# Nanobody replacements against a CHRD domain

The site on this CHRD domain-containing protein from Oxalobacteraceae poses a problem of packing against small and polar groups. Histidines, threonine and alanine lie on its strands, flanked by loops rich in proline and glycine. A binder has to bury this mixed surface while accommodating its hydrogen-bonding groups.

Target sequence: MTGCGMMEKVGLGGSKPTTTTLSGANEVPAVTTKASGKSTITVADDRTVSGSVIIDDMVATAAHIHRGASGQNGPVMIPLSKTSDKVFSVPANTRLTDAQYADYKAGNLYVNVHSTAHPAGEIRVQLKP

Starting nanobody: QVQLQESGGGLVQAGGSLRLSCAASGNISSIVWMGWYRQAPGKEREFVAGIYRTITAYADSVKGRFTISRDNAKNTVYLQMNSLKPEDTAVYYCAAADWSLPILYWGQGTQVTVSS

Computed backbone of the complex, before any changes:
């Protein structure tokens, strides 16, 4: 009785242009900068996290998903891997705990990108549920 | 907890040089970025220079005149300030970042005064 199904063709997917824009105006305190970025970071219903941030007009030193509401700063939750000079990606096999997923659904996760001139972060966006 | 101790400030004539030092101590294993900010009277504290591994950054107003360097064995960062101008007069603060938290640690500051 096993061959069933398969159906799960993943169709997840929101097609997508679920990109969001990172900017200095979203940092706390706000950062005046020409740098920007785009995030494709996605949290699926099974709590898996995937996607990347692509940056422009900055030299980045690190990128992270943090816990924190808009207007607040909070601790690093997931370090992103630098996959090229301008791209930071969620590590393979990343999954949120139930508590982290609840924070995601509440709008309390953000991604930001750090630089040597802005060690607390240069550009930021909240992850949208 | 991280403590930062600056030294090397003082009075110097325009065109002169000073070298600031900042030694980090305490629980410093997570400190990967160090740098300098400055604050003139009545102004906001502004970034001067930073170093992360071998990557450096400078505020435009100091590029070519100031050089940041780091001695990892001594957990000390230096700011060599050349060709000083009266507008460089400020309290200079050492800073360090712990990237497990989005906070900066600050030193107590050292006064640099450049007379014309």
């Amino acid at each position: 009785m096993t061959g069933c199904g398969m159906m799960e063709k993943v169709g997840l997917g929101g097609s997508k242009p679920t990109t969001t824009t990172l900017s200095g105006a979203n940092e706390v305190p706000a950062v005046t900068t020409k740098a920007s970025g785009k995030s494709t970071i996605t949290v699926a219903d099974d709590r898996t996290v995937s996607g990347s941030v692509i940056i422009d007009d900055m030299v980045a030193t690190a990128a992270h998903i943090h816990r924190g509401a808009s207007g607040q700063n909070g601790p690093v939750m997931i370090p992103l891997s630098k996959t090229s000079d301008k791209v930071f990606s969620v590590p393979a096999n990343t999954r949120l705990t139930d508590a982290q997923y609840a924070d995601y659904k509440a709008g309390n996760l953000y991604v930001n990108v750090h630089s040597t001139a802005h060690p607390a972060g240069e550009i930021r966006v909240q992850l949208k549920p | 907890q991280v403590q930062l101790q600056e030294s090397g400030g003082g009075l110097v004539q325009a065109g002169g040089s000073l070298r600031l030092s900042c030694a980090a101590s305490g629980n410093i294993s997570s400190i990967v970025w160090m740098g300098w900010y400055r604050q003139a009277p009545g102004k906001e504290r502004e970034f001067v220079a930073g170093i992360y591994r071998t990557i450096t950054a400078y505020a435009d107003s100091v590029k070519g005149r100031f050089t940041i360097s780091r001695d990892n064995a001594k957990n000390t960062v230096y700011l060599q300030m050349n060709s000083l101008k009266p507008e460089d007069t400020a309290v200079y603060y050492c800073a360090a970042a712990d990237w497990s938290l989005p906070i900066l640690y600050w030193g107590q500051g050292t006064q640099v005064t450049v007379s014309s």

All structures and binding effects were computed with a model, not measured. Numbering is sequential along each chain and follows no antibody scheme.

At the start, binder W33 in CDR1 hydrogen-bonded to the backbone of target T116 and packed against T116 and P119. Framework F47 met target A117, while in CDR2, Y52 lay against target T61 and A57 against T116 and A117. From CDR3, W99 covered target T61, A62, H64, H114 and P119, P102 met N73 and G74, and L104 met P119.

## Trial 1: S100N

S100N in CDR3 ranked worse than the starting design, which remained the running best. Serine had only grazed target P75 and V76. The asparagine variant had no reliable pose, so contacts could not explain the decline.

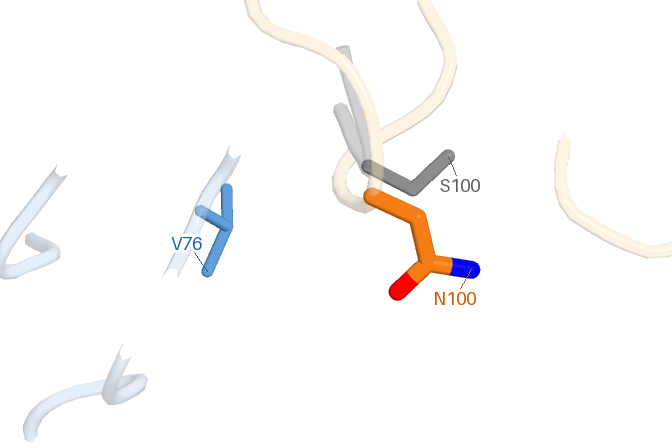
S100N near target V76, with the old side chain gray, the new one orange and target residues blue. These views use one predicted model apiece and draw its polar contacts as dashes; the text goes by what most predictions agree on, which may be fewer bonds.

## Trial 2: W99L, S100N, P102E

These CDR3 replacements left predicted affinity about level and were not kept. L99 held none of tryptophan's contacts, N100 packed against target V76, and E102 only brushed P75 and V76. Binder L101 reached target H114, and I103 took over P119 from L104, which may have offset the losses.

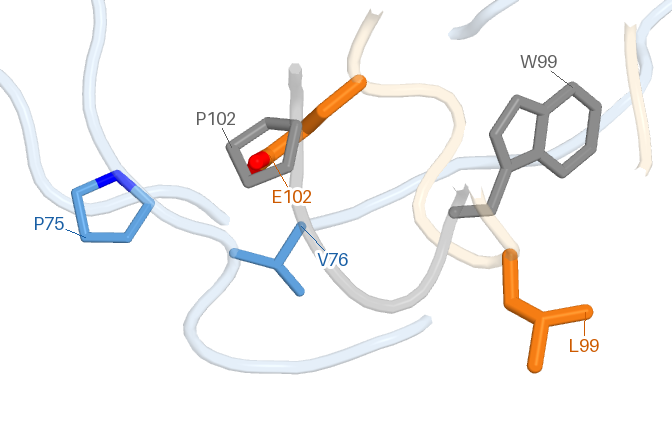
W99L and P102E near target P75 and V76, with the old binder laid onto the new pose.

## Trial 3: A97F, W99L, S100W

This CDR3 combination was predicted to improve binding and became the running best. F97 packed against target P119 and A120, where alanine had hardly reached P119. L99 kept only target H64 and H114, giving up other contacts that included a hydrogen bond to the P119 backbone. W100 lay against target V76 and P79 and formed a backbone-to-backbone hydrogen bond with V76.

Binder P102 lost target N73, and L104 lost P119. New nonpolar packing on both target loops plausibly outweighed this, though no single replacement could be credited.

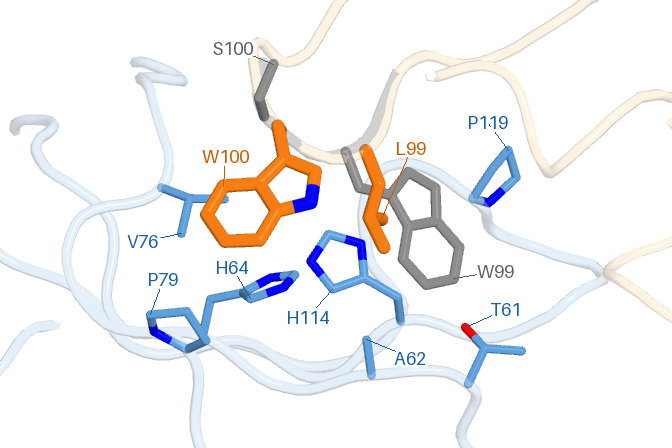
W99L and S100W with target T61, A62, H64, V76, P79, H114 and P119.

## Trial 4: L101F

L101F in CDR3 ranked about the same and was set aside. Leucine had skimmed target G74 and P75, while the larger ring found no lasting contact. Binder W100 also slipped off target P79.

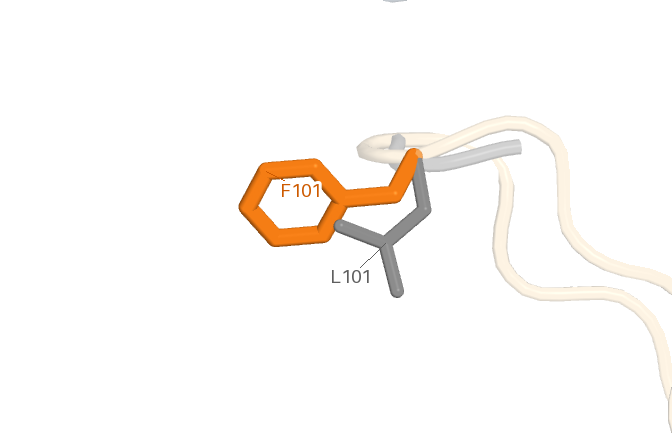
L101F, with no target residue close enough to be drawn.

## Trial 5: T56V

Predicted affinity hardly moved with T56V in CDR2, so threonine stayed. Both side chains made only glancing contact with target T116, suggesting that exchanging a hydroxyl for a methyl mattered little here.

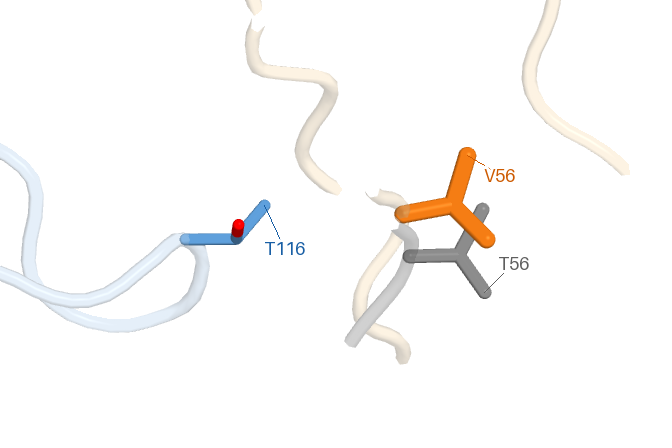
T56V beside target T116.

## Trial 6: I55L

I55L in CDR2 was expected to enhance affinity and joined the running best. Isoleucine had just brushed target T116, whereas leucine packed against V59. Moving the branch point one carbon outward may have let the same nonpolar bulk fit better.

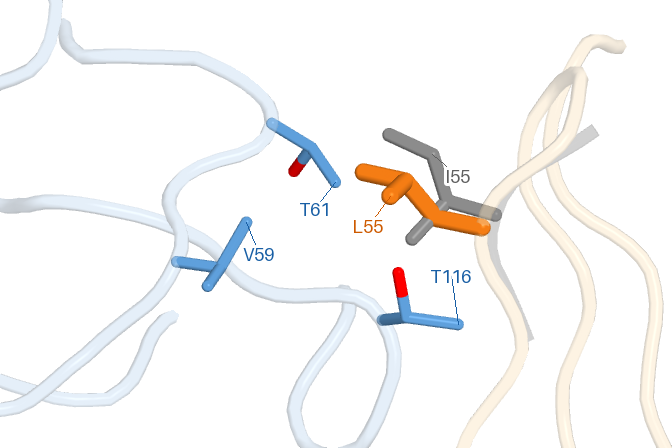
I55L with target V59, T61 and T116.

## Trial 7: L101F

With L55 in place, L101F was computed to be roughly neutral and was not adopted. The ring only grazed target P75, offering little beyond leucine's slight contact with G74 and P75.

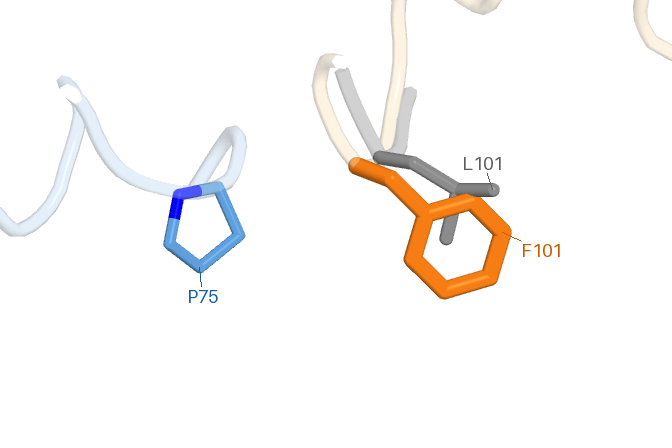
L101F near target P75.

## Trial 8: G50T, Y52R, L101F

Predicted affinity fell sharply with these replacements, and they were dropped. No dependable pose emerged. In CDR2, G50 had sat near target T116 and Y52 had packed against T61. Because L101F alone had been neutral, crowding at position 50 or exchanging an aromatic ring for a charge at 52 seemed likelier causes.

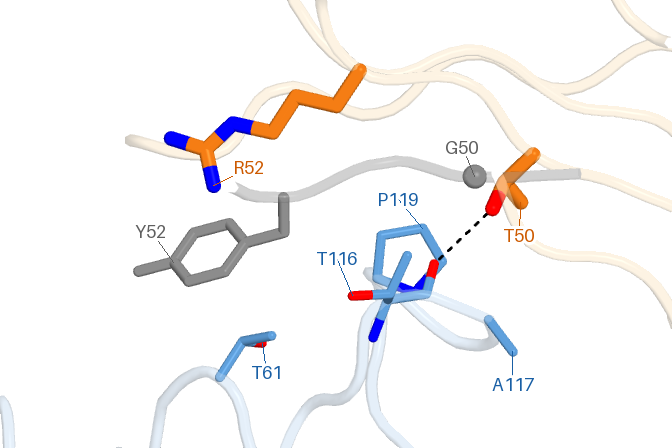
G50T and Y52R with target T61, T116, A117 and P119.

## Trial 9: Y52S, A57P, F97G

This set ranked far worse and was discarded. It too gave no trustworthy pose. It removed the rings that had met target T61, P119 and A120, and put a backbone-constraining proline where alanine had met T116 and A117. Any of these could have contributed.

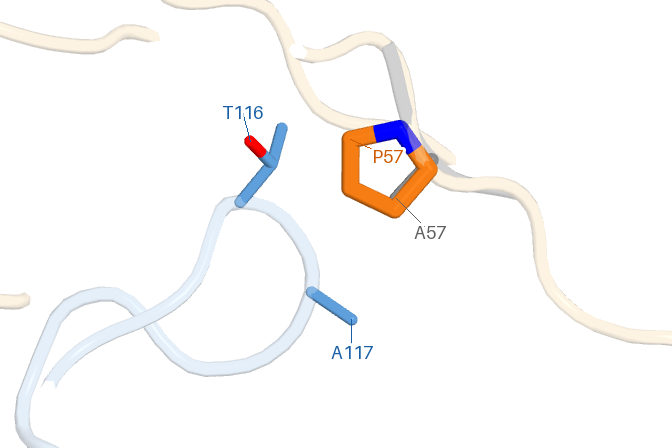
A57P near target T116 and A117, with the variant laid onto the earlier design's pose.

## Trial 10: F97M

Predicted affinity rose with F97M in CDR3, giving a new running best. Methionine kept the packing against target P119 and A120, while binder L101 gained target P75 and P102 gained A120. The slimmer, flexible side chain may have let CDR3 settle closer.

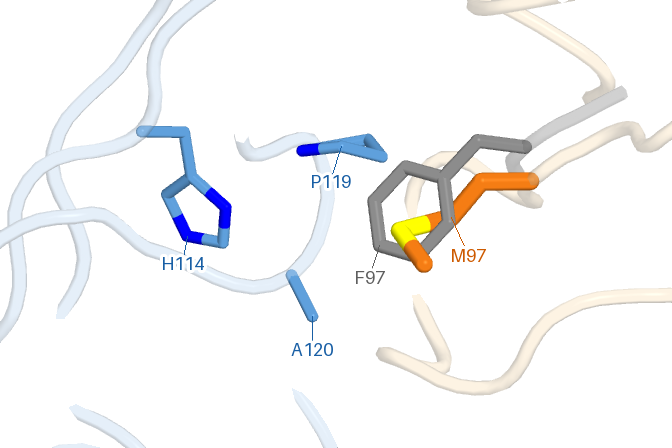
F97M with target H114, P119 and A120.

## Trial 11: W100N

W100N was computed to be unfavorable, so tryptophan stayed. The backbone hydrogen bond to target V76 survived, but packing against V76 and P79 disappeared. In this loop arrangement, nothing appeared to make up for the missing ring.

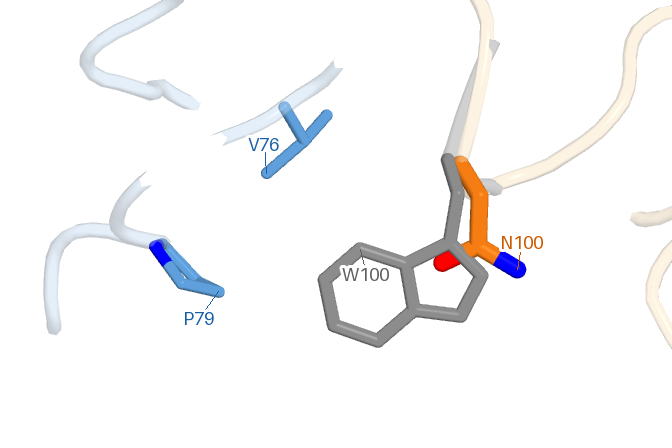
W100N with target V76 and P79.

## Trial 12: V32I, W100N, L101F

Together, these replacements were predicted to impair binding and were not retained. Neither valine nor isoleucine at CDR1 position 32 held a target contact, and F101 simply matched leucine's packing against target P75. N100 again kept the backbone bond to V76 without tryptophan's packing, probably the main cost.

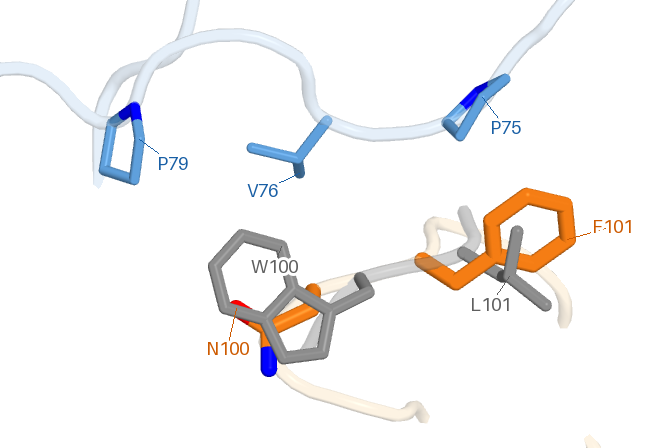
W100N and L101F with target P75, V76 and P79.

## Trial 13: W100N, L101F, P102A

This trio ranked better and became the running best. F101 moved from leucine's place at target P75 onto A62, H64, V76 and H114, much of the patch originally covered by binder W99. N100 gave up tryptophan's packing on V76 and P79, but packed against P75 and hydrogen-bonded to the V76 backbone. A102 kept target G74 and lost proline's contacts with H66 and A120.

Removing proline may have freed the loop to seat the aromatic ring against the histidines. This remained an inference, since P102A was never tested alone and the preceding trial also carried V32I.

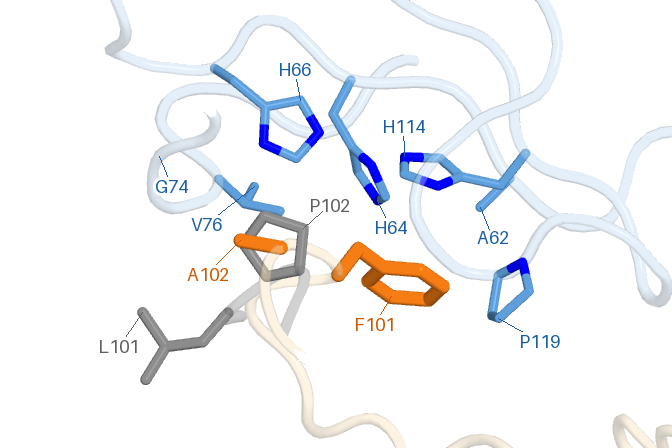
P102A and L101F with target A62, H64, H66, G74, V76, H114 and P119.

## Trial 14: L104D

L104D in CDR3 was expected to reduce affinity greatly, and leucine was kept. Leucine had only grazed target P119, and aspartate made no stable contact. Although binder I103 gained target P119, M97 lost A120 and N100 lost both P75 and its bond to V76. Leucine may have supported the loop's shape in a way a short, charged side chain could not.

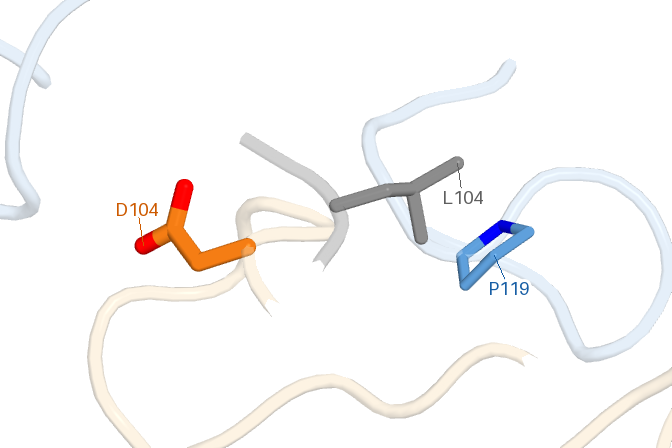
L104D near target P119.

## Trial 15: L55M

L55M made no appreciable difference to predicted binding and was not carried forward. Leucine by now only skimmed target T61 and T116, while methionine packed against T61. Binder A102 gained target N73, but W33 lost its packing on T116, an apparently even trade.

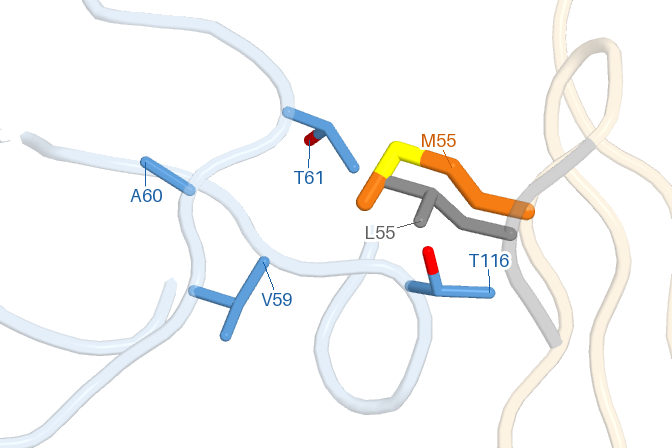
L55M with target V59, A60, T61 and T116.

## Trial 16: M97H

M97H was computed to be strongly unfavorable, so methionine remained. Histidine kept target P119 and A120 and added a hydrogen bond to the P119 backbone, while binder Y52 gained one to the T61 backbone. However, N100 lost target P75 and its bond to V76, and F101 lost V76. The polar ring seemingly shifted CDR3 off that loop, at a cost the new bonds did not repay.

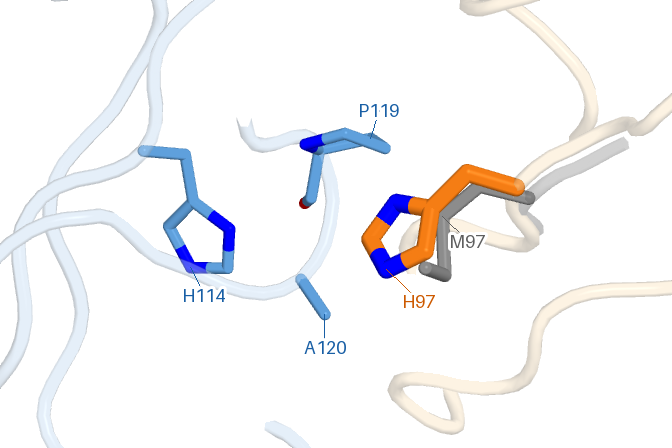
M97H with target H114, P119 and A120.

## The overall best design

The design from trial 13 was the overall best. It carried I55L, A97M, W99L, S100N, L101F and P102A, ranked far better than the start and had a confidently predicted interface.

Final nanobody: QVQLQESGGGLVQAGGSLRLSCAASGNISSIVWMGWYRQAPGKEREFVAGIYRTLTAYADSVKGRFTISRDNAKNTVYLQMNSLKPEDTAVYYCAAMDLNFAILYWGQGTQVTVSS

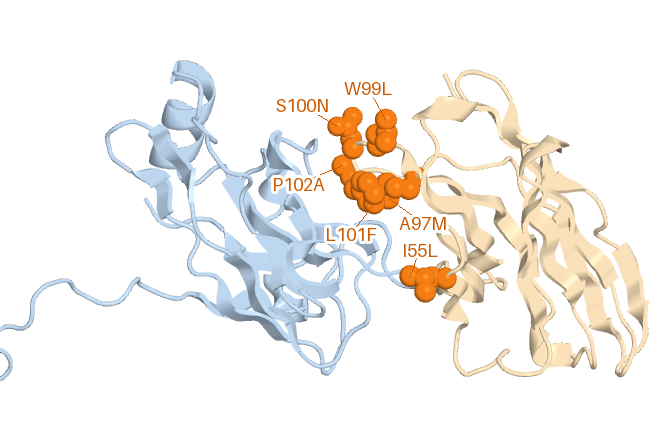
The whole final complex, with the target pale blue, the binder pale orange and side chains that differ from the start as orange spheres.

## What this target wants from a binder

The predictions favored an aromatic ring over target A62, H64 and H114, supplied by binder F101, and a flexible nonpolar side chain against target P119 and A120, supplied by M97. Binder N100 held target P75 and the V76 backbone, with small A102 against G74. N100 and F101 were favorable only when introduced together with A102. With proline at 102, tryptophan was preferred to asparagine at 100.

Binder W33, F47 and A57 covered the target's T116–P119 stretch with two aromatic side chains and one small one, and Y52 met target T61. These persisted from the start but were never varied singly. Leucine or methionine suited binder position 55.

The predictions argued against aspartate at binder position 104, histidine at 97 and the combinations that replaced Y52. Both of those single replacements broke the hydrogen bond to target V76, suggesting that CDR3's hold on that loop was worth preserving ahead of new hydrogen bonds elsewhere.